Mutating a nanobody against Staphylococcus aureus XerD

The target is the tyrosine recombinase domain of XerD from Staphylococcus aureus.

Target sequence: KLPDVLNVDEVLALLETPDLNKINGYRDRTMLELLYATGMRVSELIHLELENVNLIMGFVRVFGKGDKERIVPLGDAVIEYLTTYIETIRPQLLKKTVTEVLFLNMHGKPLSRQAIWKMIKQNGVKANIKKTLTPHTLRHSFATHLLENGADLRAVQEMLGHSDISTTQLYTHVSKSQIRKMYN

Starting nanobody, numbered sequentially rather than by an antibody scheme: EVKLVESGGGLVQPGGSLRLSCAASGFNILGNLMGWYRQTPGKQRDLVADIFSERRIKYGDSVKGRFTISRDNTKNTVYLQMNSLKPEDTAVYYCARIQQFFLIKIFYWGQGTQVTVSS

Predicted structure:
């Protein structure tokens, strides 16, 4: 049987749950927005570094299995969340630590997969989502929503890291506009 | 449940002004991309303006310099100040919550408010 898929309204309800007036709430909202917008794995999210995010060009570089890199374009809302997170929220989380890791816990250290999964489950309960939530649920929902909205299957596979195409070749040969065309 | 209610439309002479309001319920406009679109019969809805924050505002080319989008987060309301109105601004104006991922946009629409600019 196919795993449960959240419909768009359920995804939006989940995304709305973190309290944007709290430092950890803003961070959590940013992580959820990025997970849904890109379909990346939680394991990939926790390893993102500042240099992997290009807010001017509007993309994120994601490293998957075997250190294979893929480039995923970002929508305007995600860019704004990342900008505010990096400029305003993350400095407050750093305390005295020095790190290039993008997403930090309240002690300035990297988040664990368990911490993010716990956050997703807790927010799912608050959003009154009856379906079973796993980190794979968001990724599957993202892929399903893209295909239902006319995205090319190869483009979706590339975004999810199912392609052998070298990300270095893509990055050296395309502009921001061409990257977005390739994925849609 | 997401609900958007527009108000402030009406009939106005060329060169006049109107202010549209969009009251949102079921979600906070803070943290969401909100916008105004307009539609004339037989055409698709066109972007008039959208706002994510004070520093992230976009306008359609035909309204730039004449229209101003703003919001009041405490009232959960989005506004569109329309100045120097022209007959071609005649349309139904829709408030929207916009969820964008990749290059796909998902819209939650209000019911719309009619703006008519006639001599």

Every structure and binding effect described here is computed rather than measured.

The starting nanobody serves as the working design, and the first mutation is Q100E in CDR3, where the glutamine only grazes target G75 and D76. Following Q100E, the target is predicted to be bound better than by the starting nanobody. The glutamate rests against G75 and forms a hydrogen bond to the backbone of D76. That bond probably outweighs the cost of bringing a negative charge near the aspartate side chain. Q100E is carried forward.

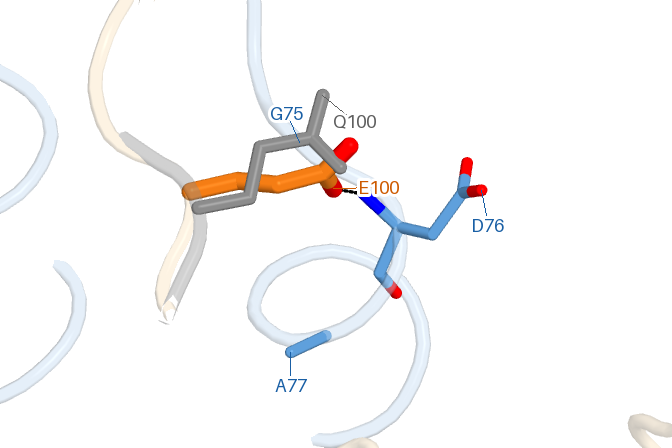
Q100E beside target G75, D76 and A77, with the old side chain in gray, the new one in orange and target residues in blue. The close-ups each come from a single predicted structure, whose polar contacts are dashed; the description keeps to bonds found in a majority of the models.

The next design carries I104F, replacing a CDR3 isoleucine that lies against target L146 and N149. Its predicted affinity is compromised relative to the working design. The phenylalanine keeps both neighbors and also reaches target G150 and A151, but in CDR2, binder R55 loses its bonds to target E80 and T84. Accommodating the ring may disturb the fit elsewhere, so a wider local contact need not be a gain. I104 stays.

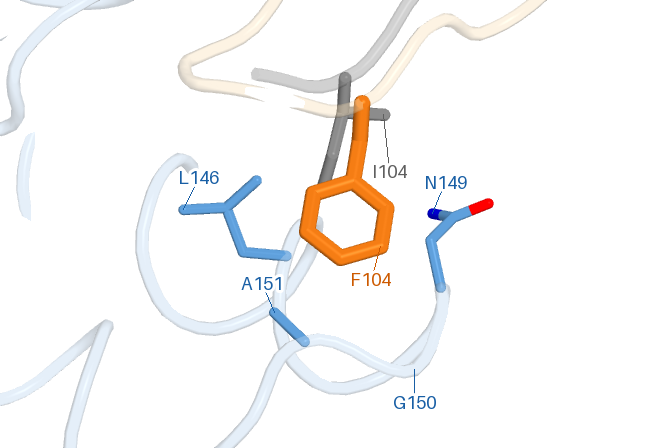
I104F beside target L146, N149, G150 and A151.

In CDR2, F52N replaces a ring that sits against target A77, E80 and Y81. Of the working design and this variant, the better predicted binder is the working design. The asparagine still touches A77 and forms a hydrogen bond to E80, but it no longer meets Y81. A small polar group seems a poor substitute for a broad nonpolar face on this target helix, and F52 is retained.

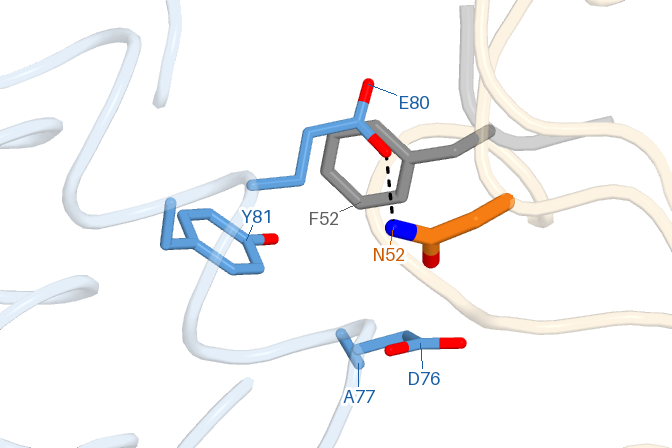
F52N beside target D76, A77, E80 and Y81.

F101I alters the CDR3 residue lodged among target Y36, A37, F142, H145 and L146. Applied to the working design, it is predicted to be beneficial for binding. The isoleucine holds on to Y36, F142 and L146, while binder E100 settles against target D76. A smaller hydrophobic side chain may let the loop, with its present neighbors, sit more comfortably on this largely nonpolar patch. F101I joins the working design.

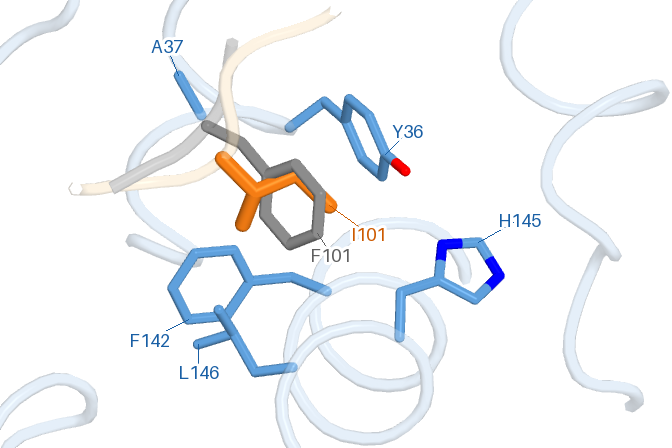
F101I among target Y36, A37, F142, H145 and L146.

In CDR1, N32K replaces an asparagine that forms hydrogen bonds with both E16 and R29 of the target. Modelled binding by the variant trails far behind that of the working design. The lysine makes a salt bridge with E16 but places its positive charge near R29, and the backbone of binder G31 loses its hydrogen bond to that arginine. A neutral amide can serve two oppositely charged partners, whereas lysine probably repels one while attracting the other. N32 is kept.

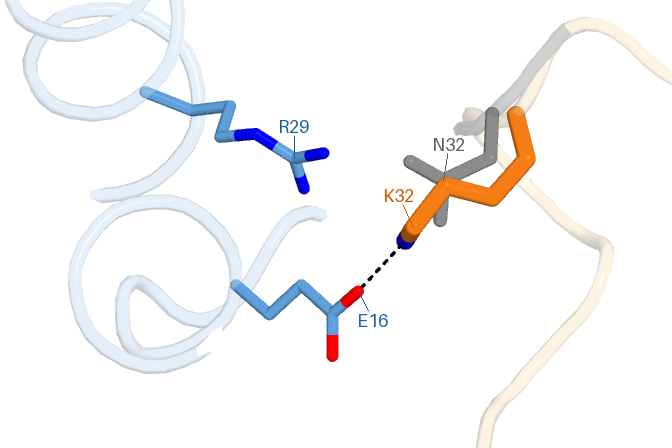
N32K beside target E16 and R29.

F102G removes a CDR3 side chain that touches target V72, P73 and M159, at a position whose backbone is hydrogen bonded to that of target A37. Following F102G, the target is expected to be bound better than by the working design. The glycine makes only light contact with target A37, G75, F142 and M159, while binder I104 gains contact with target A151. The contacts alone do not explain the improvement, although glycine may allow a backbone shape that the bulky residue hindered. The working design becomes Q100E/F101I/F102G.

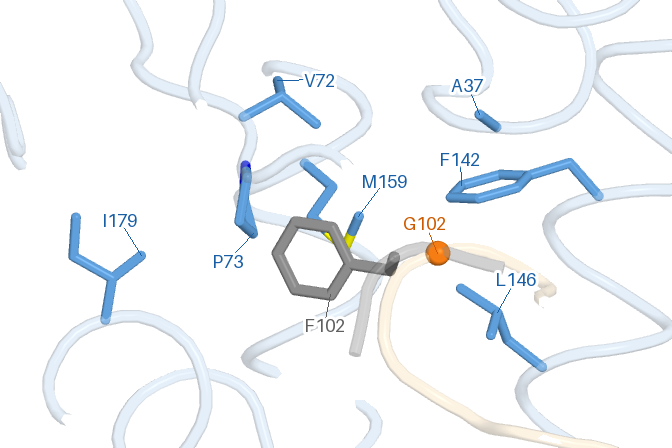
F102G among target A37, V72, P73, F142 and M159.

At the base of CDR3, R97N replaces an arginine that forms a salt bridge with target E16. Computed affinity is compromised compared with the working design. The asparagine merely brushes target L12, and the salt bridge is gone. Binder N28 picks up hydrogen bonds to E16, but these apparently cannot replace a long, positively charged partner. R97 remains.

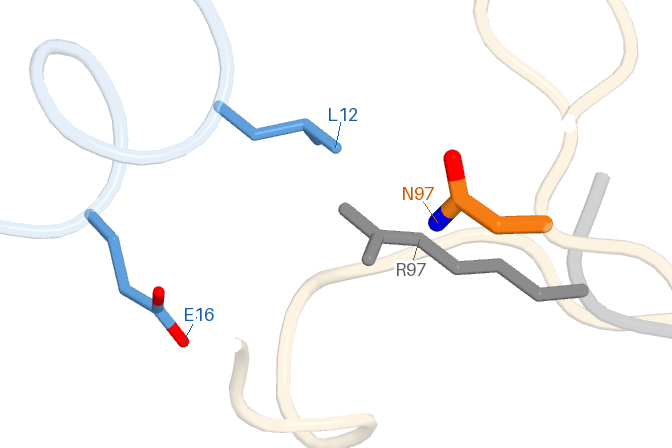
R97N beside target L12 and E16.

E100Q restores the original glutamine. By now the binder's glutamate lies against target G75 and D76, close to the latter's charge, and bonds to the backbones of both D76 and A77. Between the variant and the working design, the prediction favors the working design. Glutamine keeps the hydrogen bond to D76 but loses the one to A77. This agrees with the earlier comparison and suggests that a carboxylate, with both oxygens able to accept hydrogen bonds, better suits these backbone NH groups. E100 stays.

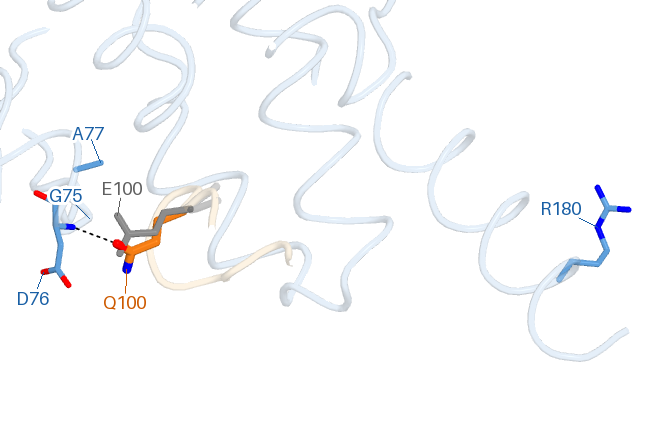
E100Q beside target G75, D76, A77 and R180.

E100V exchanges the same glutamate, with its bonds to the backbone of target D76 and A77, for valine. Applied to the working design, it is predicted to be strongly detrimental to binding. Valine touches only target G75, and its side chain cannot form hydrogen bonds. The order of glutamate, then glutamine, then valine suggests that satisfying the target backbone matters more here than avoiding a like charge. The mutation is discarded.

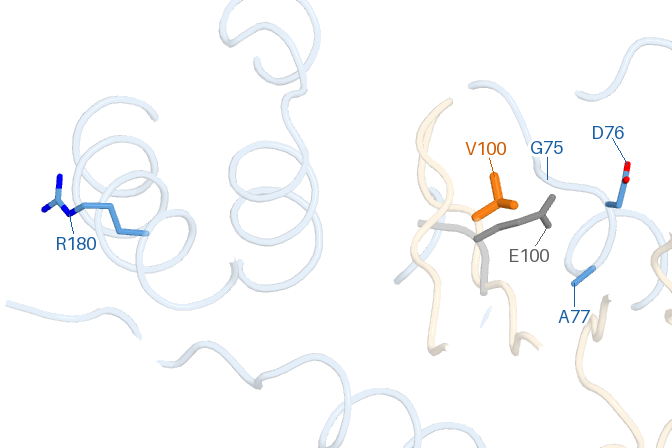
E100V beside target G75, D76, A77 and R180.

I101Y puts tyrosine where the binder's isoleucine now contacts target Y36, F142, H145 and L146. Predicted binding by the variant resembles that of the working design. The tyrosine forms a hydrogen bond to Y36 and also lies against target A37, F142, L146 and M159. The nanobody shifts on the target, gaining contacts through CDR1 but losing the salt bridge between binder R97 and target E16. Gains and losses plausibly cancel, and I101 is kept.

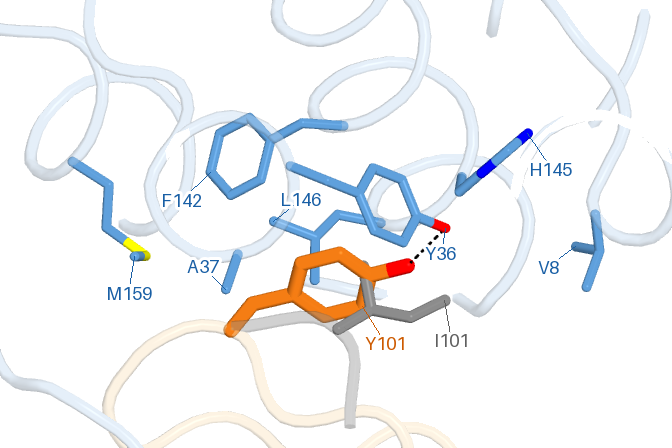
I101Y among target Y36, A37, F142, H145, L146 and M159.

I101F returns the starting phenylalanine to the same nonpolar patch. Following I101F, the target is predicted to be bound about as well as by the working design. The ring meets target Y36, A37, F142 and L146, and again the nanobody shifts and its R97 parts from target E16. Isoleucine was favored when binder residue 102 was phenylalanine, so its advantage may depend on that neighbor. The working design is unchanged.

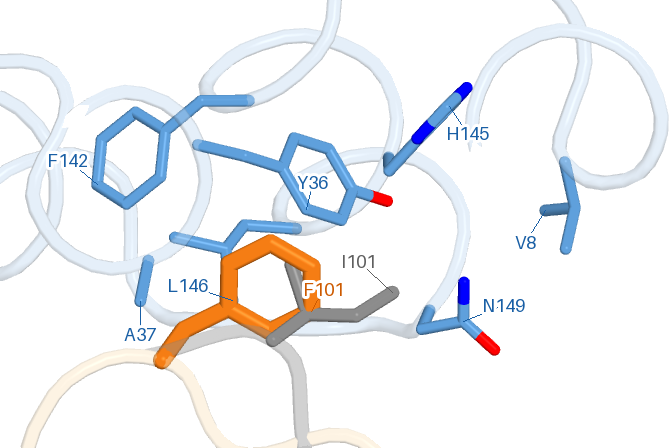
I101F among target Y36, A37, F142, H145 and L146.

In CDR2, R55K replaces an arginine that currently forms a salt bridge with target E87. Predicted affinity is essentially unaltered from that of the working design. The lysine finds no lasting partner on the target, which suggests that the bridge contributes little, as is common for ion pairs exposed to water. R55K is not adopted.

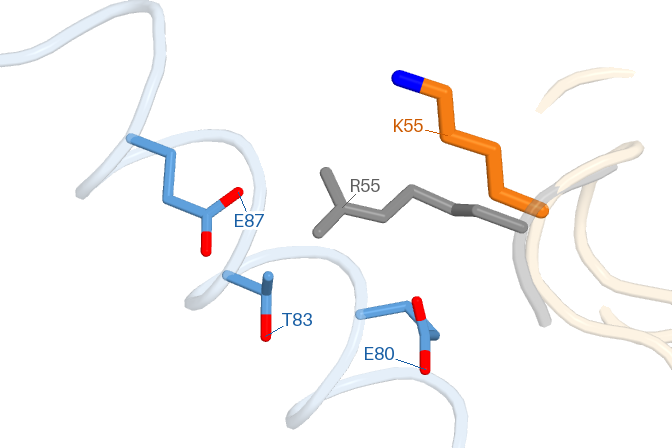
R55K with target E80, T83 and E87.

I106S changes a CDR3 isoleucine that leans against target N149. Of the two, the working design and the I106S variant, the stronger computed binder is the working design. The serine only skims target I179, M182 and Y183, and binder I104 and K58 lose their respective contacts with target A151 and D76. The bulk of isoleucine may help to seat this side of the loop. I106 is retained.

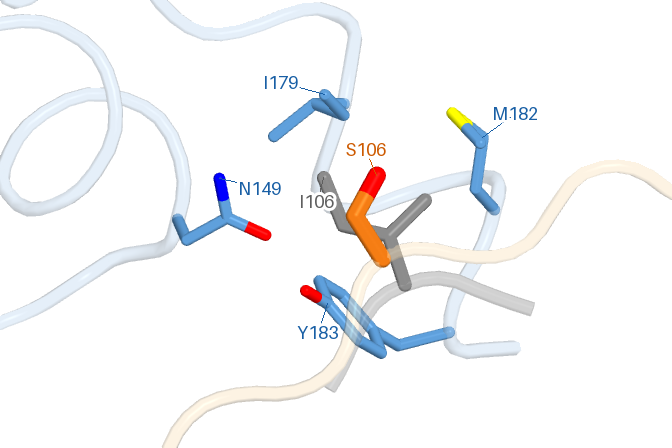
I106S with target N149, I179, M182 and Y183.

R55H revisits the binder arginine paired with target E87. Applied to the working design, it is predicted to be neutral for binding. Like lysine, histidine makes no persistent contact with the target. Two different replacements now give up the salt bridge at no clear cost, strengthening the inference that it is dispensable. The working design keeps R55.

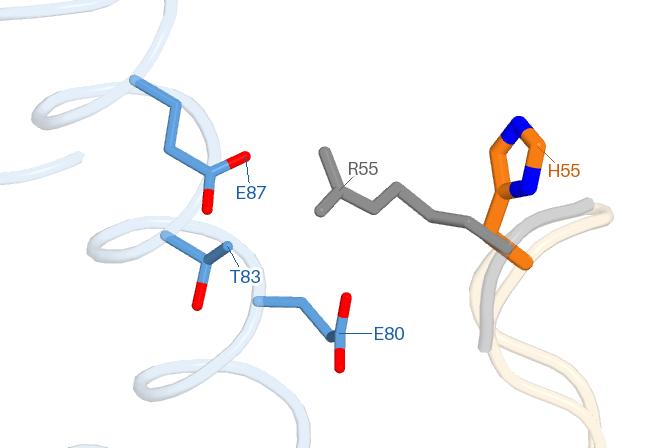
R55H with target E80, T83 and E87.

In CDR1, L30R replaces a leucine that scarcely reaches target L20. Predicted binding by the variant surpasses that of the working design. The arginine lies along L20 and forms a hydrogen bond to target N21. Its length probably lets it offer both a nonpolar stem and a polar tip to this target loop. L30R is carried forward.

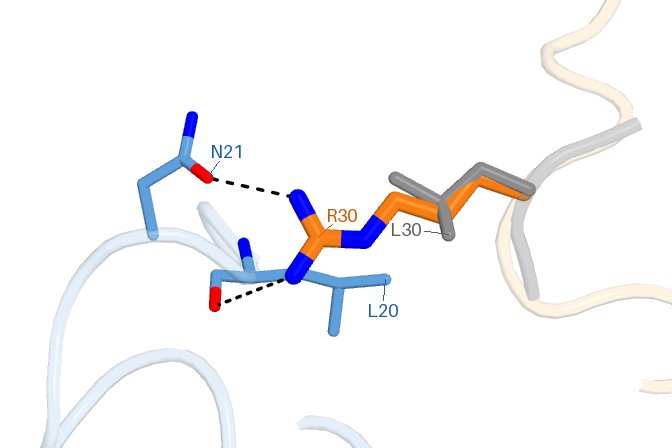
L30R beside target L20 and N21.

The best design overall is L30R/Q100E/F101I/F102G. It is predicted to bind far better than the starting nanobody, and its interface is modelled with confidence.

Final sequence: EVKLVESGGGLVQPGGSLRLSCAASGFNIRGNLMGWYRQTPGKQRDLVADIFSERRIKYGDSVKGRFTISRDNTKNTVYLQMNSLKPEDTAVYYCARIQEIGLIKIFYWGQGTQVTVSS

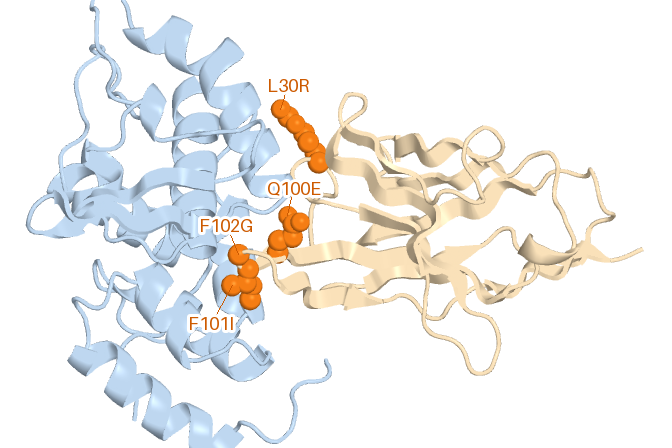
The whole final complex, with the target in pale blue, the binder in pale orange and the side chains that differ from the start as orange spheres.

Against this target, the predictions favor a CDR3 that combines backbone recognition with hydrophobic contact. Binder position 100 is best as glutamate, bonded to the backbone of target D76 and A77. Position 101 suits a hydrophobic residue against target Y36, F142 and L146, and with the favored glycine at 102, isoleucine, phenylalanine and tyrosine serve about equally. Isoleucine is preferred at 104 and 106, near target N149, and arginine at 97, opposite target E16.

In the other loops, the predictions favor arginine at binder position 30 for target L20 and N21, a neutral asparagine at 32 beside target E16 and R29, and phenylalanine at 52 against target A77, E80 and Y81, while position 55 is tolerant. They weigh most heavily against lysine at 32 and valine at 100, and also against an aromatic ring at 104 and small polar replacements at 52, 97 and 106.